The target is the hypervirulence associated protein TUDOR domain-containing protein from Dikarya.

Target sequence: MSSPKYMEGQKVEYHPIGGEHSSRTSTSTGKIIRVITEPDAAGSARVTVNASPHDPRYEIENDNTGKRSAVKEDNIERAIE

Starting antibody Fv, with heavy (HC) and light (LC) chains each numbered sequentially: VH: QVQLVQSGAEVKKPGSSVKVSCKASGGSLSYQIVSWVRQAPGQGLEWMGWIVQYFGKSNYAQKFQGRVIITADESSNTAYMELNSLKSEDTAVYYCAKRANYSSRSRSSESFFVLGIWGQGTMVTVSS VL: DIVLTQTPLSLPVSLGDQASISCRSSQSLLDSSGNNELHWYLQKPGQSPKLLIYKASNRASGVPDRFSGSGSGTDFTLKISRVEAEDLGVYFCSQNLQVFRYTFGAGTKLELK

The predicted pose of the binder on its target:
């Protein structure tokens, strides 16, 4: 399935820090605020992410902390709503 | 920066169909959700549905299931709303709308999924 | 579906009056993050709706400070401290607790006596 796989407004289970391809890192849940497909600043810290249509970033608002961070698609485990 | 421009007013007979267009400028609609909302004369606003073109995904309010078809065309950066089997109560102004885009300079708490950008509206009159 | 009930439906005023408009929701509009997903729009005659207040109490960019929103859960209020001529029109509350699934109140027409 080609990127992007997820759309704004989806609830997801994801790894906010590192953890892609790792079953040992903890996951969080959150809501995708936007899908980023070009270079842009993202998250509460406004970190520049080098996104493209085939390598998107997902700005996600964490359900527990309310903080926003941008993650790669591989950091998203699944849509949950 | 993004602007939504809709097609012109239409007069239709009961039982016919109408297709309203919503062309975007100043940004691509490919990954954006475009919503459709209508307003009968002197009445309130009523959400009809939305589309995201890239995912080929749309969602309709239950009231309009089976009568509304919302589509989009990437090459023209245009969304469409088609309403079939028109009745006199379908006389309304039809709006397309989307969330306001924010730049990296926007405050993160401002207008997330609120409809901040609206087309000018398309009057559809259904009369015999 | 979530029903929004606005009162009053018509609000005649003189310029300079205070105005208060109520919106009551059939369900709580608090999301899991503690945000009230209740928003206010103004629609002037012949125009599209324009956002005034988002998430119950936050003014949209360019909205004068005479507009304020308050409330939480099911009961919300929009106040205008001193009505000006450009404030006349129809005010709608709206909710999107389920993202991109909107409902709207019936509107309150703010008009001159």
């Amino acid at each position: 399935m080609s990127s992007p796989k997820y759309m704004e407004g989806q609830k997801v289970e994801y790894h906010p820090i590192g953890g892609e391809h790792s079953s040992r890192t903890s996951t969080s849940t959150g809501k995708i605020i936007r899908v980023i497909t070009e270079p842009d600043a993202a998250g509460s810290a406004r970190v520049t992410v080098n996104a493209s249509p085939h390598d998107p970033r997902y700005e996600i608002e964490n359900d527990n902390t309310g903080k926003r961070s941008a993650v790669k698609e591989d950091n998203i485990e699944r849509a949950i709503e | 920066q993004v602007q939504l421009v809709q097609s012109g007013a239409e007069v239709k007979k009961p039982g016919s169909s109408v297709k309203v267009s919503c062309k975007a400028s100043g940004g691509s609609l490919s990954y954006q959700i475009v919503s459709w909302v209508r307003q009968a004369p002197g009445q309130g606003l009523e959400w009809m549905g939305w589309i995201v073109q890239y995912f080929g995904k749309s969602n309709y309010a239950q009231k309009f299931q089976g009568r509304v078809i919302i589509t989009a065309d990437e090459s023209s950066n245009t969304a469409y709303m088609e309403l079939n089997s028109l009745k006199s109560e379908d006389t309304a102004v039809y709006y397309c709308a989307k969330r306001a885009n924010y730049s990296s300079r926007s405050r993160s708490s401002e207008s997330f999924f609120v409809l901040g950008i609206w087309g000018q509206g398309t009057m559809v009159t259904v009369s015999s | 579906d979530i029903v929004l009930t606005q009162t009053p439906l018509s609000l005649p005023v003189s310029l300079g009056d205070q105005a208060s408009i109520s919106c009551r929701s059939s369900q709580s509009l608090l999301d899991s993050s503690g945000n009230n997903e209740l928003h206010w729009y103004l629609q002037k005659p012949g125009q599209s709706p324009k956002l005034l207040i988002y998430k119950a109490s936050n003014r949209a960019s360019g909205v004068p400070d005479r507009f304020s929103g308050s409330g939480s859960g099911t009961d919300f209020t929009l106040k205008i401290s001193r009505v000006e001529a450009e404030d006349l029109g129809v005010y709608f509350c709206s909710q999107n607790l389920q993202v991109f699934r909107y409902t709207f109140g019936a509107g309150t027409k703010l008009e001159l006596k």

All structures and binding outcomes here are computed predictions, not measurements.

## Candidate 1: HC R99 and S106

The first candidate combines HC R99->H and HC S106->Y in CDR-H3. R99 forms a salt bridge with target E8 and hydrogen-bonds to the target I33 backbone, while the S106 backbone bonds to target R46. Predicted affinity decreases sharply, and no reliable complex emerges. Histidine, shorter and mostly neutral, probably cannot sustain the salt bridge, though the tyrosine may share the blame.

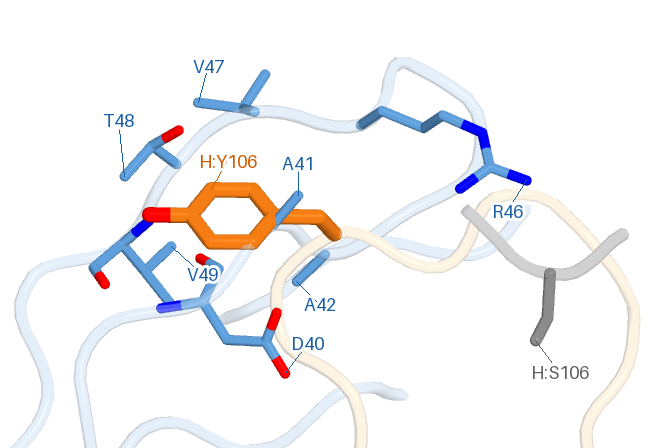
HC S106->Y overlaid on the earlier pose near target A41 and R46, with the old side chain gray, the new orange and the target blue. These views use one predicted model apiece and draw its polar contacts as dashes; the text follows the consensus of the predictions, so the two can differ.

## Candidate 2: HC F113

HC F113->R replaces a ring that rests against target E8, G9, K31 and I33. Predicted binding is weaker, and the pose becomes uncertain. Arginine likely packs less well here and brings positive charge toward target K31. The starting design stays.

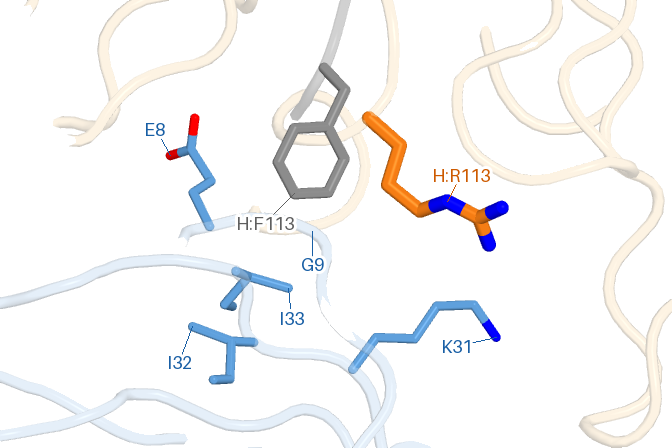
HC F113->R beside target E8, G9, K31 and I33.

## Candidate 3: HC S108

HC S108->G trims a serine whose backbone hydrogen-bonds to target R68. The calculation favors this mutation, and it is carried forward. Glycine makes no lasting contact, but the HC S111 backbone now bonds to R68. Added flexibility may let the loop settle more comfortably.

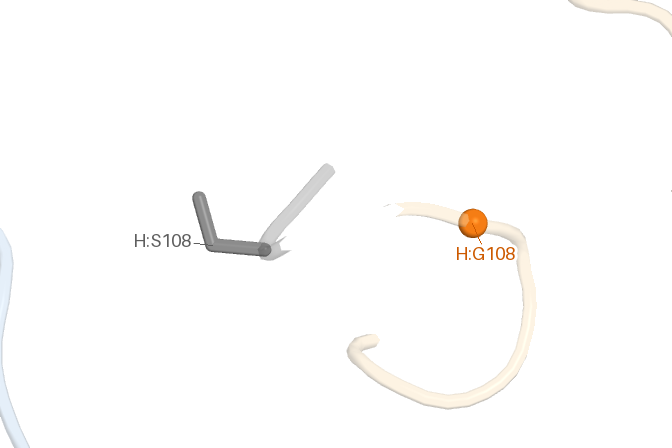
HC S108->G, with the earlier binder overlaid on the new pose and no target residue near enough to draw.

## Candidate 4: LC S33

In CDR-L1, LC S33->R alters a hydrogen-bond partner of target E61. Against the best design so far, predicted binding is much weaker, with no dependable pose. Although arginine complements glutamate in charge, the site may lack room for it.

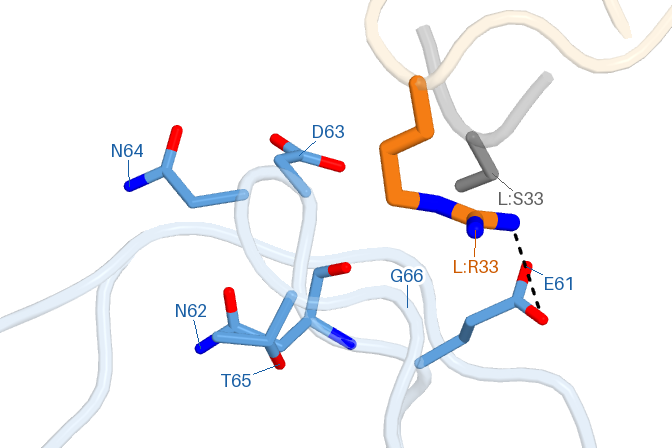
LC S33->R near target E61 and D63.

## Candidate 5: HC S104

HC S104->Q lengthens a residue that now hydrogen-bonds to target D40 and touches target A41. The mutation is strongly disfavored by the calculation, which cannot place the antibody confidently. Glutamine is still polar, so its size is the likelier problem.

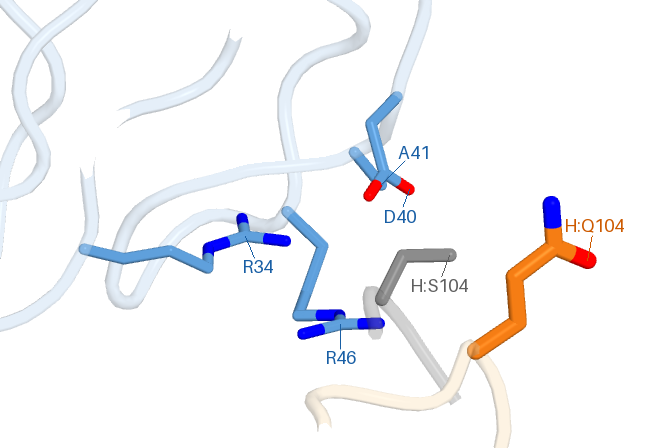
HC S104->Q near target D40, A41 and R46.

## Candidate 6: HC Y102

HC Y102 lies against target R34 and E59 and hydrogen-bonds to the latter. With HC Y102->L, predicted affinity decreases steeply and the binding mode is unresolved. Leucine lacks both the hydroxyl and the flat aromatic face, which probably suits the arginine.

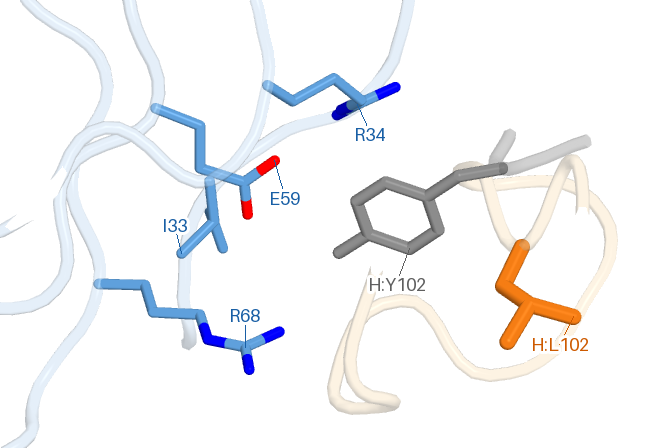
HC Y102->L beside target R34 and E59.

## Candidate 7: HC Y31 and R107

This candidate pairs HC Y31->W with HC R107->Y. Y31 contacts target P4 and T37, while R107 sits near the like-charged target R46. Predicted binding is weaker, so neither is kept. W31 retains both partners, and Y107 meets target S44. Some contacts form elsewhere, but HC I33 leaves target M7, HC S104 leaves target A41, and HC Y102 loses its hydrogen bond. LC K55 also approaches the like-charged target R68. These shifts may explain the loss, but cannot be assigned to either mutation.

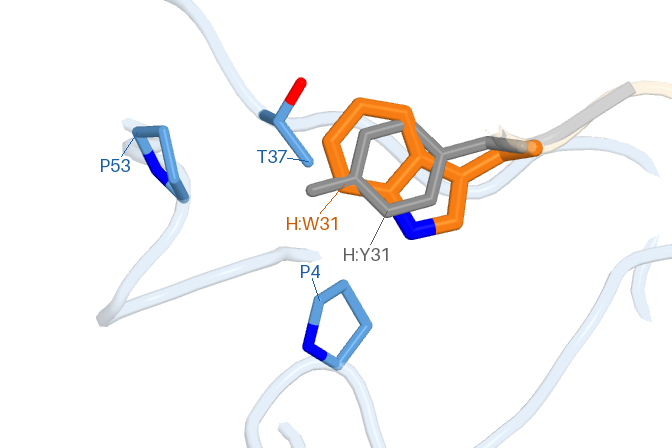
HC Y31->W near target P4, T37 and P53.

## Candidate 8: HC F113

HC F113->V puts a small, branched residue where the ring covers target E8, G9, K31 and I33. A large decrease in predicted affinity follows, without a trustworthy pose. Taken with the arginine result, this suggests the patch needs a broad nonpolar surface.

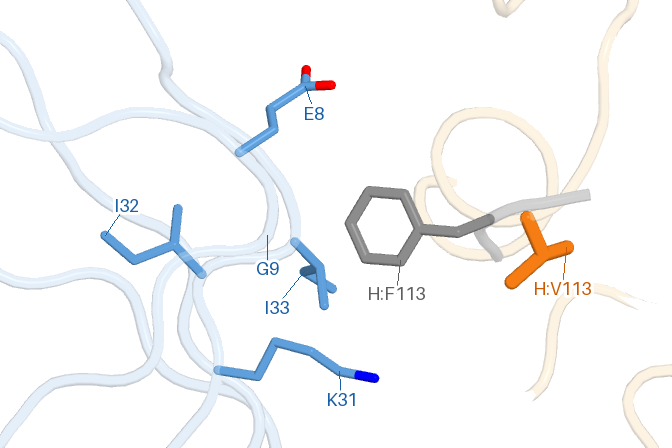
HC F113->V beside target E8, G9, K31 and I33.

## Candidate 9: HC R99 and R107

HC R99->N changes the residue linked to target E8 and I33, and HC R107->P changes the one near target R46. The calculation heavily disfavors the pair and finds no convincing complex. Asparagine cannot form a salt bridge and proline constrains the backbone, so either could be responsible.

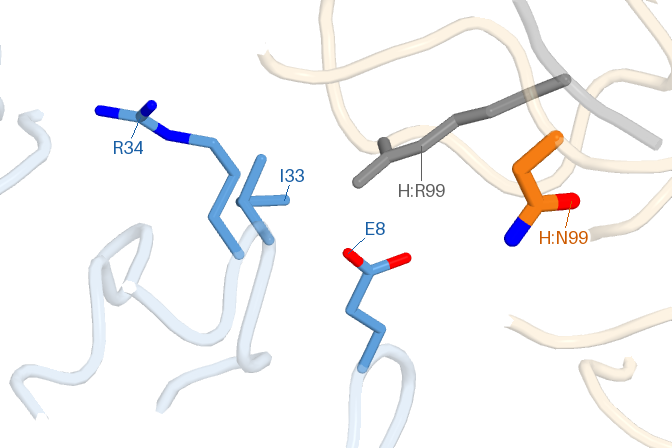
HC R99->N near target E8, I33 and R34.

## Candidate 10: HC R107

HC R107->K keeps a positive charge on the residue neighboring target R46. Predicted affinity is essentially unchanged, and the arginine stays. Lysine only grazes R46, suggesting that little depends on which basic residue sits here.

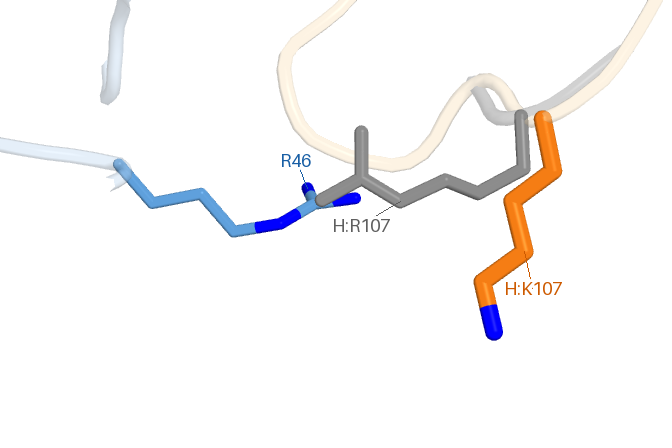
HC R107->K near target R46.

## Candidate 11: HC Y31 and LC F100

HC Y31->R replaces the ring on target P4 and T37, while LC F100->W enlarges the ring on target E8 and G9. Predicted binding is far weaker, and the orientation is uncertain. Lost packing against proline or crowding near E8 could each account for this.

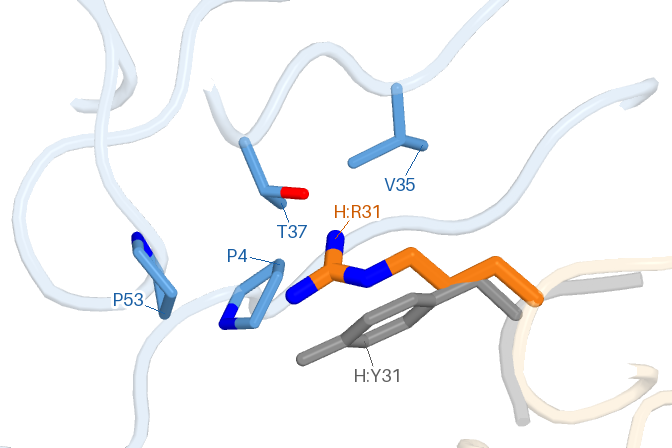
HC Y31->R overlaid on the earlier pose near target P4 and T37.

## Candidate 12: HC I33

HC I33->A shortens a CDR-H1 residue that touches target M7 and E8 and bonds to E8 through its backbone. Predicted affinity increases, making this the best design so far. Alanine has no persistent contact, but HC K57 now reaches target M7, and HC F112 meets target I33 and R68. Hydrogen bonds from HC R99, Y102 and S104 to target I33, E59 and D40, respectively, disappear. Removing bulk may allow a repacking that outweighs them.

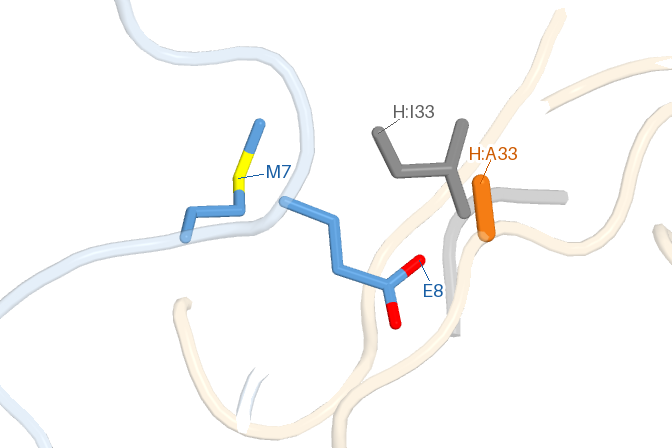
HC I33->A beside target M7 and E8.

## Candidate 13: HC F112

HC F112->V removes the ring now resting on target I33 and R68. The calculation shows no clear preference, so phenylalanine is retained. Valine holds no steady contact, but HC Q32 touches target E8, the HC A33 backbone bonds to E8, and HC R99 regains its hydrogen bond. These gains may offset the lost packing.

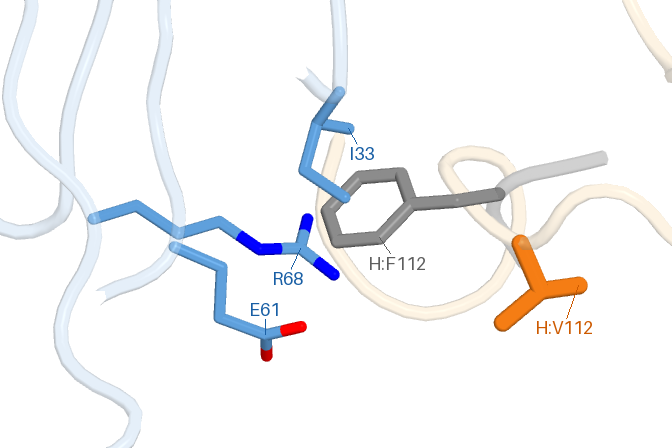
HC F112->V near target I33, E61 and R68.

## Candidate 14: HC R99 and Y102

HC R99->H alters the salt-bridge partner of target E8, and HC Y102->W expands the ring against target R34. Predicted affinity decreases greatly, leaving no credible pose. Every candidate lacking R99 fares this way, which points to the salt bridge, although each carries a second mutation.

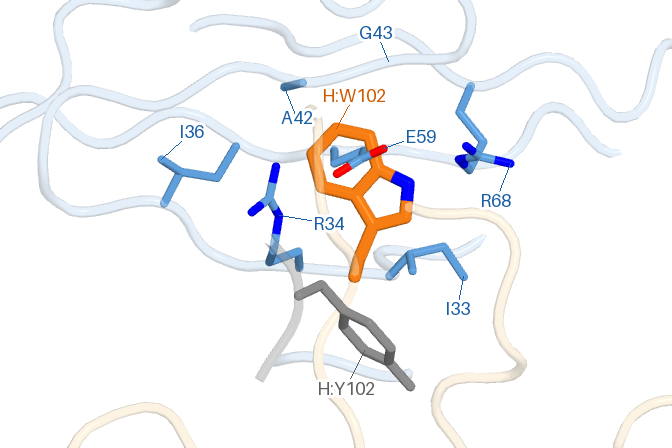
HC Y102->W overlaid on the earlier pose near target R34, E59 and R68.

## Candidate 15: HC Q32 and LC S33

HC Q32->T changes a residue that only brushes target E8, and LC S33->A removes the hydroxyl bonded to target E61. Predicted binding is stronger, and both mutations are kept. T32 hydrogen-bonds to E8, while the HC A33 backbone bond to E8 and the HC R99 bond to the target I33 backbone return. LC A33 nestles against E61, and LC N35 takes over the hydrogen bond. The richer network around E8 plausibly helps, but the two contributions cannot be separated.

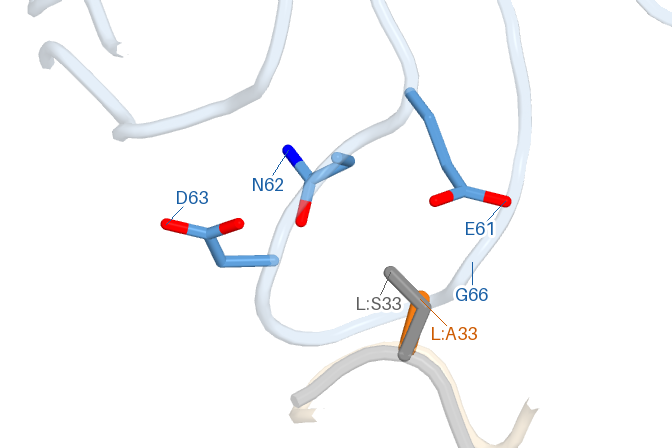
LC S33->A near target E61 and D63.

## The final design

The best design overall carries HC Q32->T, HC I33->A, HC S108->G and LC S33->A. Its predicted binding is much stronger than the starting design's, and its modelled interface is moderately confident.

Final sequence: VH: QVQLVQSGAEVKKPGSSVKVSCKASGGSLSYTAVSWVRQAPGQGLEWMGWIVQYFGKSNYAQKFQGRVIITADESSNTAYMELNSLKSEDTAVYYCAKRANYSSRSRGSESFFVLGIWGQGTMVTVSS VL: DIVLTQTPLSLPVSLGDQASISCRSSQSLLDSAGNNELHWYLQKPGQSPKLLIYKASNRASGVPDRFSGSGSGTDFTLKISRVEAEDLGVYFCSQNLQVFRYTFGAGTKLELK

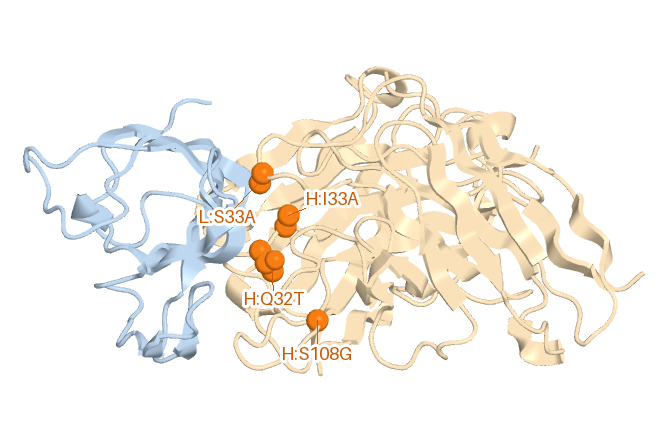
The final complex, with the target pale blue, the binder pale orange and the mutated side chains as orange spheres.

## What the target wants

The predictions favor an interface centered on target E8, with a long cation at HC R99, hydrogen bonds from HC T32 and the HC A33 backbone, and packing from LC F100. Aromatic rings are favored at HC F113, over target G9, K31 and I33, and at HC Y102, against target R34. HC Y31, W50, Y54 and F55 cover the target's S3 to M7 segment, though none is tested alone.

Small residues appear best at HC 33, 104 and 108 and at LC 33, while HC 107 tolerates lysine and HC 112 tolerates valine. The calculations argue against lengthening HC S104 or LC S33, even to offer a complementary charge, against giving up the rings at HC 102 and 113, and, less directly, against replacing HC R99.